# Side-chain replacements in a minibinder against a YqcC-like protein

The target was a YqcC-like domain-containing protein from *Pseudoalteromonas*. Its binding site spanned helices and loops, mixing methionines, prolines and aromatic residues with charged side chains.

Target sequence: MNSELLIQLDELETCLKATGLWQDEPISAKALTSTEPFCCDTMTFAQWLQFVFLGKMRTMVESGEALPENMAIAPMAEMVLSEHLYFNAVHQCLKNLDNTIAKSA

Starting minibinder, 88 residues: MKGLSPKELIERAKFLLENASPEENEKILDEFYEAVMSSNFSKKEKGNLLKEVAVILPKIAKEKGYTKKDKRPFMKFQDRFFDESKSL

Here is the predicted structure of the unmutated complex.
């Protein structure tokens, strides 16, 4: 289960790179201090996935911490990313993650 | 919302969100969240309840033509759910 999650997180990273949504430049430290949901005032959702979500998830999986009983990142993408050219690819990666978390519950 | 069964909580939240003005949504979601978190439900059931509401929010936003400002309470709920899900 944890190895499946790590594979799926790597797949999300690969997807972001393949679709041109991955940024090679670091995000500013100020952007990470946002108090808005998903840092929506300082970064795009794709940047949030890259700089916040992937790191948090990898840390939880690698540390052996209890994973959430459920996760709903795919619905968030539906609300904020659905008009982007590459939405479907990113959305499928997020659905796979959400589903794997639900199975482990 | 306190004291309702899991099914009643979901039905009540959906009804309120479907019939609310955009200004009411933050209060509705805050009350739902607090009712779930203060309950004696298992961690699994709490997570399921939060997810069931989270998955309908995009549809409601689309059907009602919500602006970015109108969606912010929905984003707050989903962000809060993600930030707190590991501690349930």
């Amino acid at each position: 289960m944890n190895s499946e999650l790590l594979i799926q997180l790597d797949e999300l990273e690969t997807c972001l790179k393949a679709t041109g949504l991955w940024q090679d430049e670091p995000i500013s430290a100020k952007a990470l201090t946002s108090t808005e949901p998903f840092c929506c005032d300082t970064m795009t959702f794709a940047q949030w996935l890259q700089f916040v979500f992937l790191g948090k998830m990898r840390t939880m999986v690698e540390s052996g911490e209890a994973l959430p009983e459920n996760m709903a990142i795919a619905p968030m993408a539906e609300m904020v990313l659905s008009e982007h050219l590459y939405f479907n690819a990113v959305h499928q990666c997020l659905k796979n993650l959400d589903n794997t978390i639900a199975k482990s519950a | 919302m306190k004291g309702l069964s899991p099914k009643e909580l979901i039905e009540r939240a959906k009804f309120l969100l479907e019939n609310a003005s955009p200004e009411e949504n933050e209060k509705i979601l805050d009350e739902f969240y607090e009712a779930v978190m203060s309950s004696n439900f298992s961690k699994k059931e709490k997570g399921n309840l939060l997810k069931e509401v989270a998955v309908i929010l995009p549809k409601i936003a689309k059907e009602k033509g919500y602006t970015k400002k109108d969606k912010r309470p929905f984003m707050k709920f989903q962000d809060r759910f993600f930030d707190e899900s590991k501690s349930l």

The binder faced this site with helices 3 and 4. All structures and binding effects described here were computed rather than measured. Each step modified the baseline, meaning the best design so far, and was judged against it.

## Step 1: K68W/R72I

K68W/R72I was classified as neutral for predicted affinity. On helix 4, tryptophan settled against target C40 and V80, where lysine had only grazed C40. Isoleucine gave up arginine's salt bridge to target E36 and contact with P37. The effects may have cancelled, and neither replacement was kept.

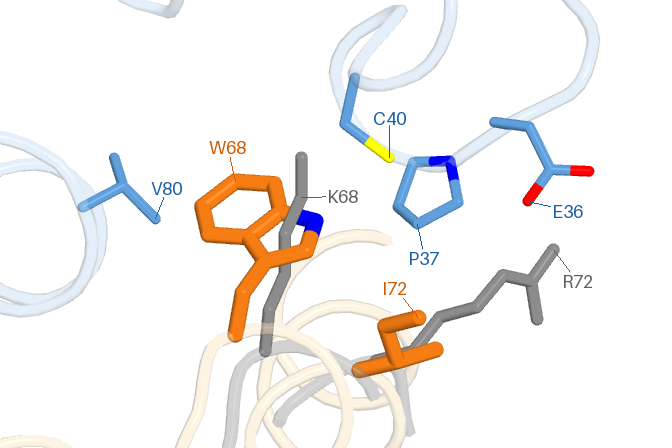
K68W/R72I near target E36, P37, C40 and V80, with old side chains gray, new ones orange and target residues blue. Each close-up shows one of several predicted models, with close polar atoms joined by dashes; the text counts only contacts that most of the models share.

## Step 2: Q78M

When the binder took on Q78M, the result was an improvement in predicted binding. Glutamine on helix 4 had touched target F38 and M76; methionine reached P75 and M79 as well. These nonpolar neighbors probably suited a flexible hydrophobic chain better than an amide. Q78M entered the baseline.

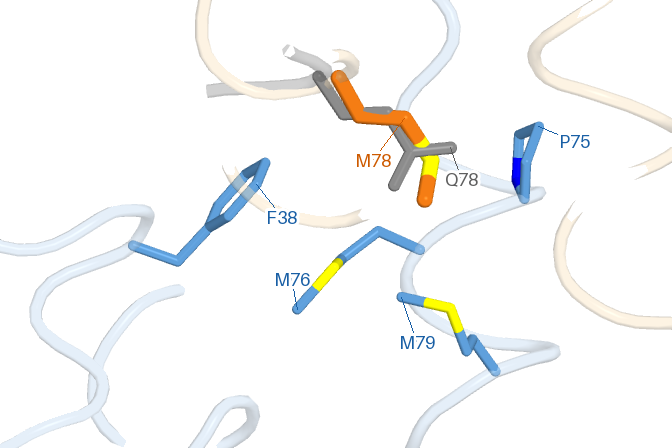
Q78M among target F38, P75, M76 and M79.

## Step 3: D79G

D79G amounted to no real change in modelled binding. Aspartate on helix 4 had rested against target P37 and F38, whereas glycine scarcely reached F38. That packing appeared dispensable, but the baseline stood.

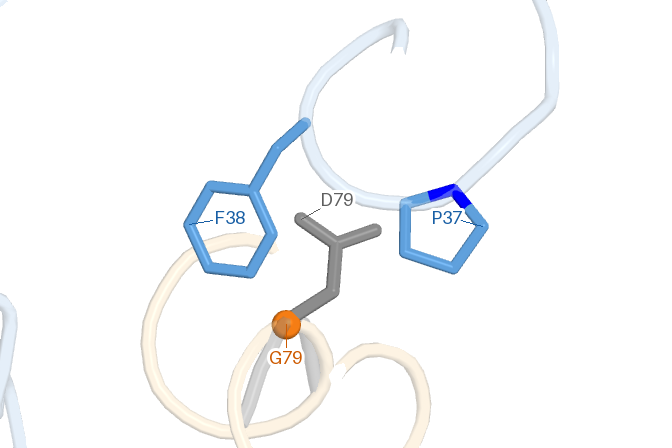
D79G beside target P37 and F38.

## Step 4: A61R

With A61R applied, predicted binding went down. Arginine on helix 3 preserved alanine's contact with target M79 and added a hydrogen bond to S82. However, binder K71 lost its hydrogen bond to the target M79 backbone, and binder R72 left target P37. The larger side chain may have disturbed its neighbors, and alanine stayed.

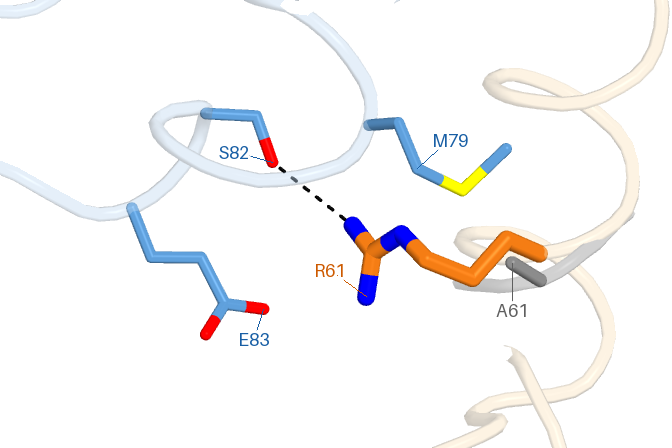
A61R near target M79, S82 and E83.

## Step 5: K86F

The predictions classed K86F as affinity-enhancing. In the baseline, this helix 4 lysine had no stable partner. Phenylalanine lay against target K56, M57, M60 and P68, plausibly burying its ring on a largely nonpolar patch. K86F was carried forward.

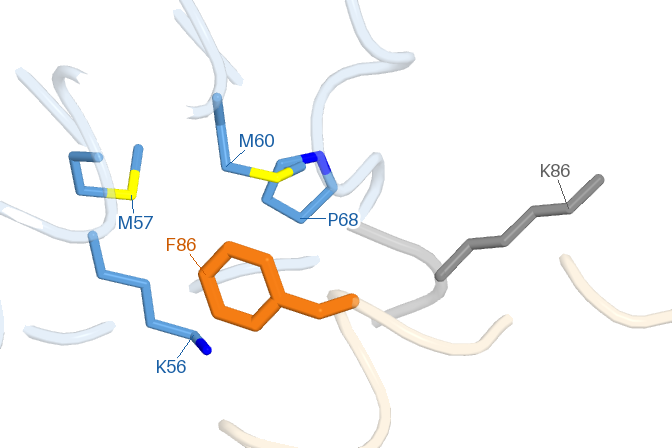
K86F with target K56, M57, M60 and P68.

## Step 6: S85T

Giving the binder S85T produced little change in expected binding. Threonine on helix 4 kept serine's contact with target P68 but lost M71. Elsewhere, new hydrogen bonds from binder N48 and K51 accompanied some lost packing, with no evident net benefit. Serine remained.

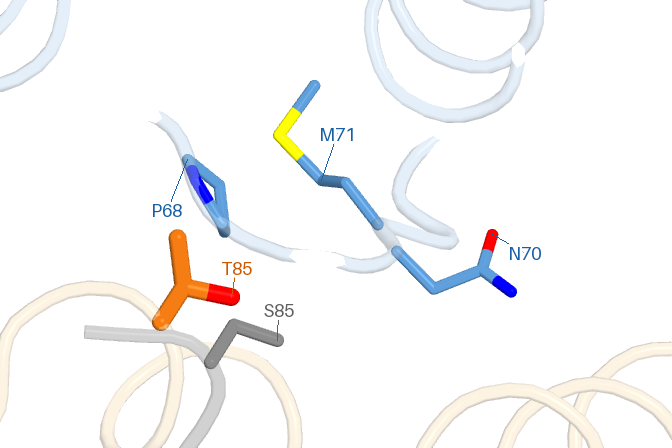
S85T near target P68, N70 and M71.

## Step 7: R80K

R80K proved immaterial to predicted binding and was set aside. Neither side chain at this helix 4 position steadily engaged the target, and the positive charge was conserved.

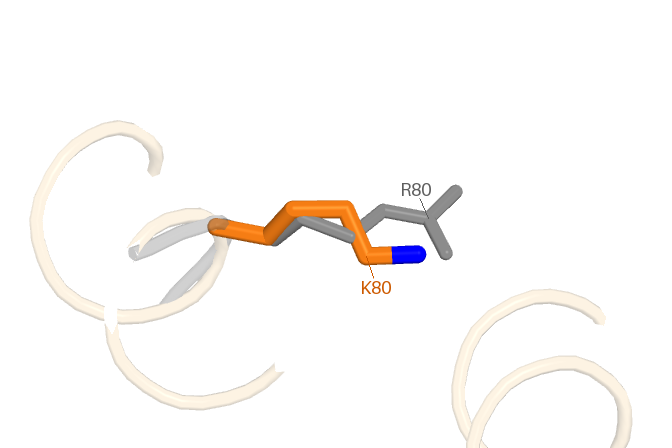
R80K, with no target residue close enough to draw.

## Step 8: F81L

When F81L was applied, modelled binding stayed flat. Phenylalanine on helix 4 had covered target N70, M71 and A72, while leucine only brushed N70 and A72. New salt bridges from binder K43 and K59 to target E69 and E78 may have compensated. The baseline kept phenylalanine.

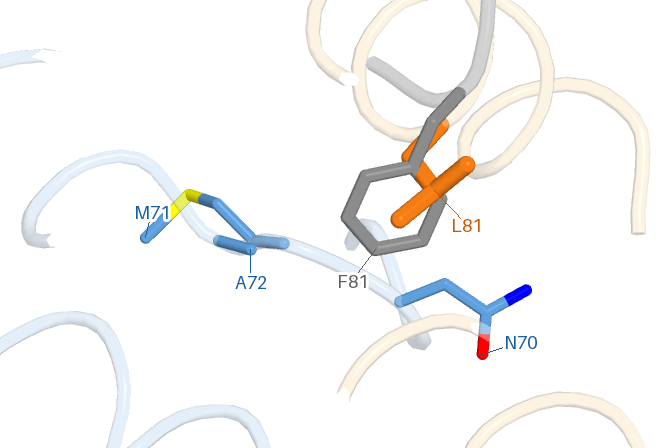
F81L beside target N70, M71 and A72.

## Step 9: V55F

V55F fell into the neutral class for computed affinity. On helix 3, phenylalanine added target A72 to valine's contact with P75, but binder K51 lost its own contact with that alanine. One interaction may simply have replaced another, and V55F was not adopted.

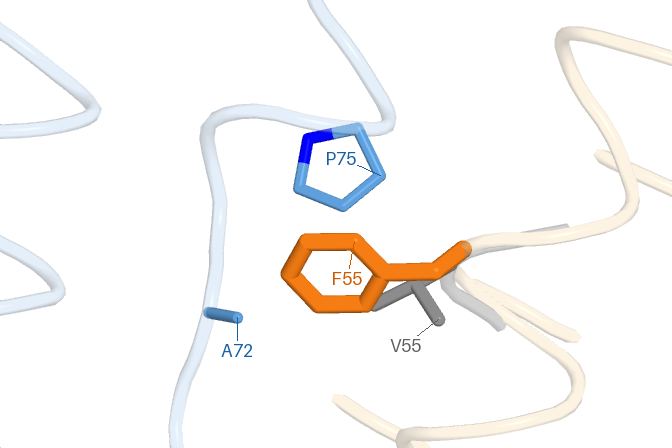
V55F near target A72 and P75.

## Step 10: M78D

Introducing M78D resulted in a large loss of predicted binding. Aspartate retained target F38 and M76 but surrendered P75 and M79. Glutamine had shown the same limited reach, so the severity probably also reflected the cost of stripping water from a charge in nonpolar surroundings. Methionine stayed.

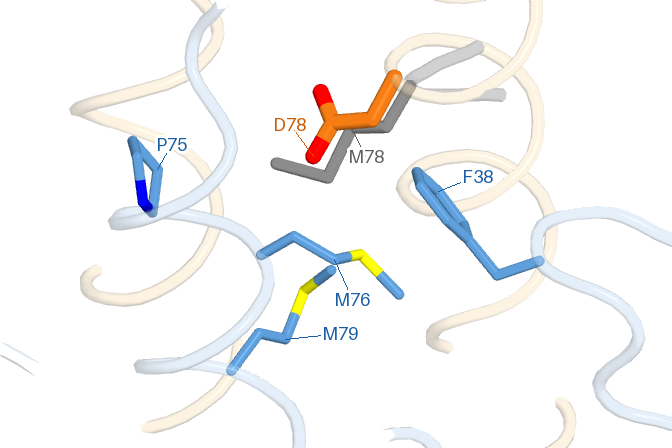
M78D among target F38, P75, M76 and M79.

## Step 11: V55E/R72Y

V55E/R72Y represented a gain for predicted binding. Tyrosine exchanged arginine's salt bridge with target E36 for a hydrogen bond and lay against both E36 and P37. Glutamate only skimmed target P75 and K95, where valine had pressed on P75, and binder K59 gained a salt bridge to target E78. Both replacements entered the baseline, although this step could not apportion the credit.

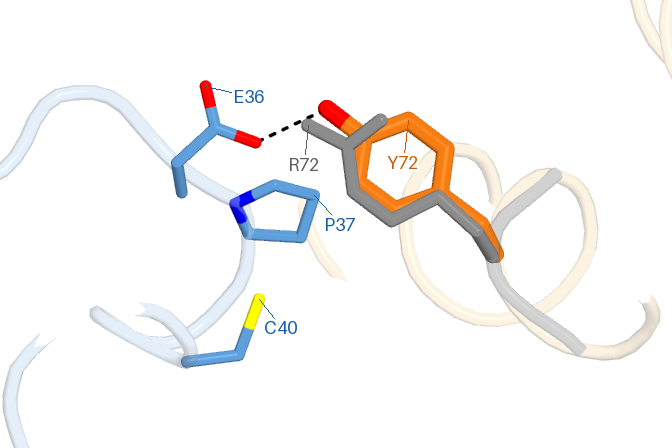
R72Y near target E36, P37 and C40.

## Step 12: K51N

With K51N in place, expected binding fell. Lysine on helix 3 had stretched along target N70 and A72, whereas asparagine made only glancing contact with M71 and A72. The shorter chain probably lacked the reach to cover this loop, and lysine was retained.

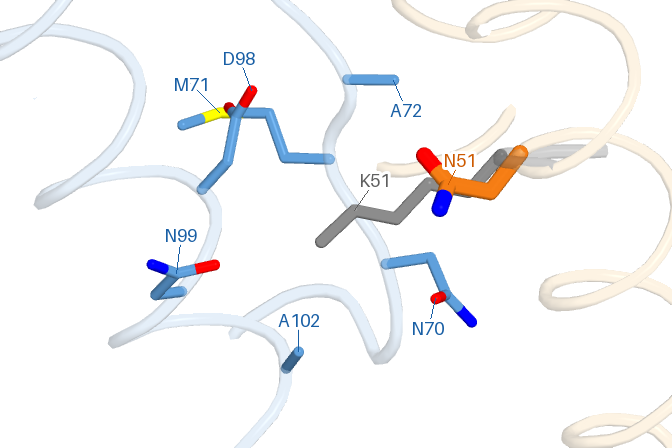
K51N with target N70, M71, A72, D98, N99 and A102.

## Step 13: A54M

A54M was classified as affinity-reducing in the model. Alanine on helix 3 had hardly touched target A72 and P75; methionine engaged A72 and M76. Contacts shifted around binder K51, M75 and F82, suggesting crowding, though they did not clearly explain the loss. Alanine stayed.

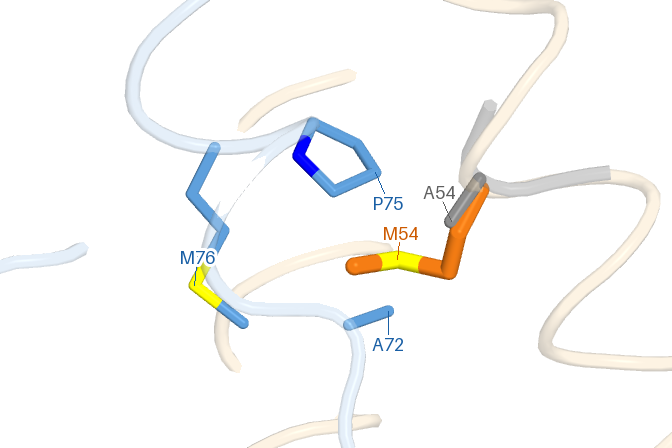
A54M near target A72, P75 and M76.

## Step 14: Y72T

When the binder took on Y72T, the result was weaker predicted binding, so tyrosine remained. Threonine lost the hydrogen bond to target E36 and the packing against E36 and P37, which suggested that these interactions mattered. Isoleucine had also lost this loop in step 1, but the accompanying K68W might have masked the cost.

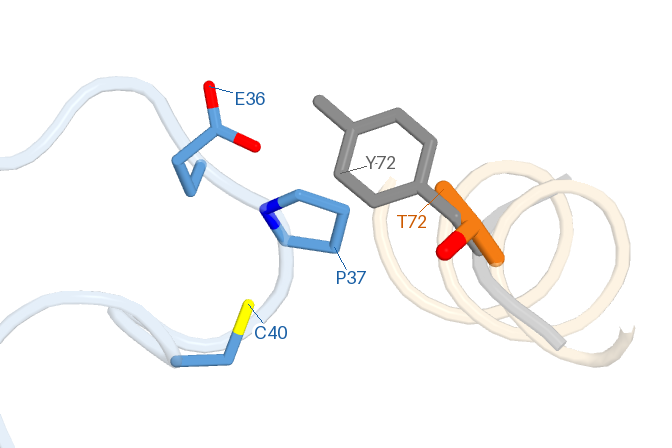
Y72T near target E36, P37 and C40.

## Step 15: F86W

F86W made little difference to computed binding. Tryptophan kept phenylalanine's contacts with target K56, M57, M60 and P68 and added L67, while binder S85 lost its hold on target P68 and N70. The patch seemed to accept either ring, and phenylalanine was kept.

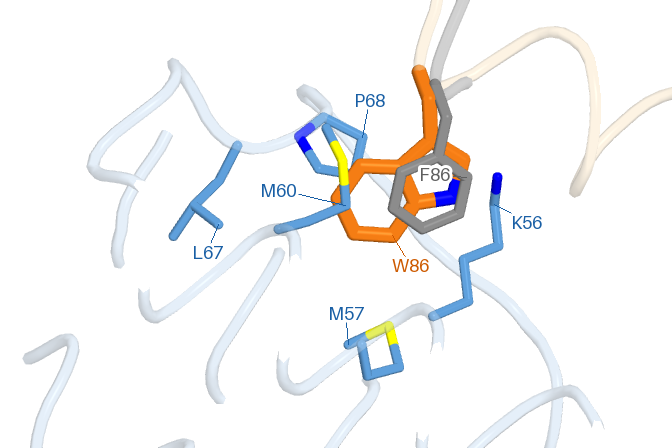
F86W with target K56, M57, M60, L67 and P68.

## Step 16: K43R

Under K43R, predicted binding held level. Arginine on helix 3 turned lysine's contact with target E69 into a salt bridge. Competition from water often limits the value of such pairs and may have done so here. The baseline was unchanged.

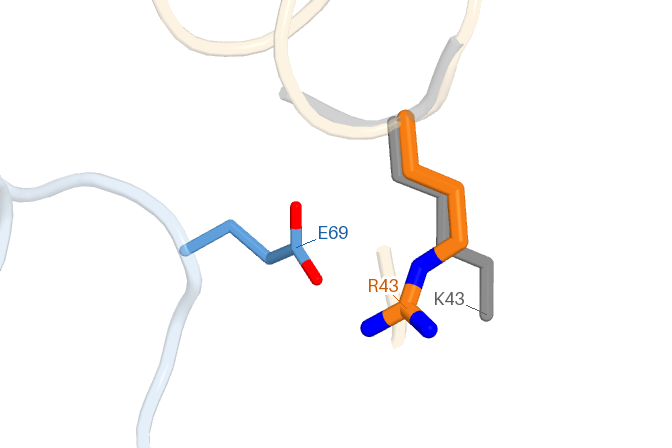
K43R beside target E69.

## Step 17: G47H/F74L

The predictions classed G47H/F74L as affinity-reducing. Histidine on helix 3 met target E69, where glycine had grazed N70, and leucine on helix 4 kept phenylalanine's contact with target M79. Binder K51 gained hydrogen bonds, but binder M75 and F82 lost packing against target M79 and M71, respectively. Neither replacement could be blamed alone, and both were discarded.

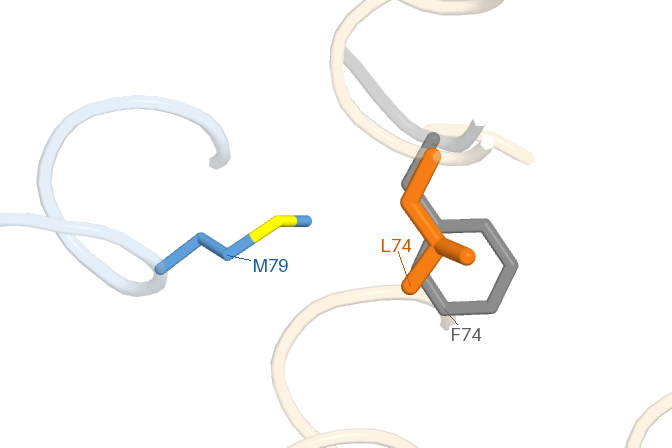
F74L beside target M79.

## The final design

The best design came from step 11 and carried V55E/R72Y/Q78M/K86F. Its predicted binding was far better than that of the starting binder, and its interface was modelled with confidence.

Final sequence: MKGLSPKELIERAKFLLENASPEENEKILDEFYEAVMSSNFSKKEKGNLLKEVAEILPKIAKEKGYTKKDKYPFMKFMDRFFDESFSL

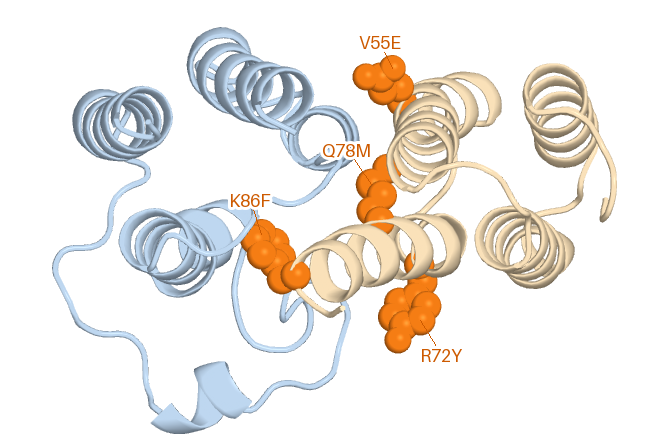
The final complex, with the target pale blue, the binder pale orange and the side chains of V55E/R72Y/Q78M/K86F as orange spheres.

## What the target wanted from a binder

The predictions favored a largely hydrophobic face on binder helix 4. Its preferred residues were methionine at 78, against target F38, P75, M76 and M79; an aromatic ring at 86, against target K56, M57, M60 and P68; and tyrosine at 72, against target E36 and P37. Binder M75 and F82 also packed broadly but were never varied.

On binder helix 3, the predictions favored the long lysine at 51 and small alanines at 54 and 61. Glutamate at 55 was supported only in combination with R72Y.

They argued against aspartate at binder position 78 above all, and also against shortening 51 or 72 on its own, adding bulk at 54 or 61, and the G47H/F74L pair. An extra contact was not sufficient to improve predicted binding, particularly when existing ones were lost in exchange.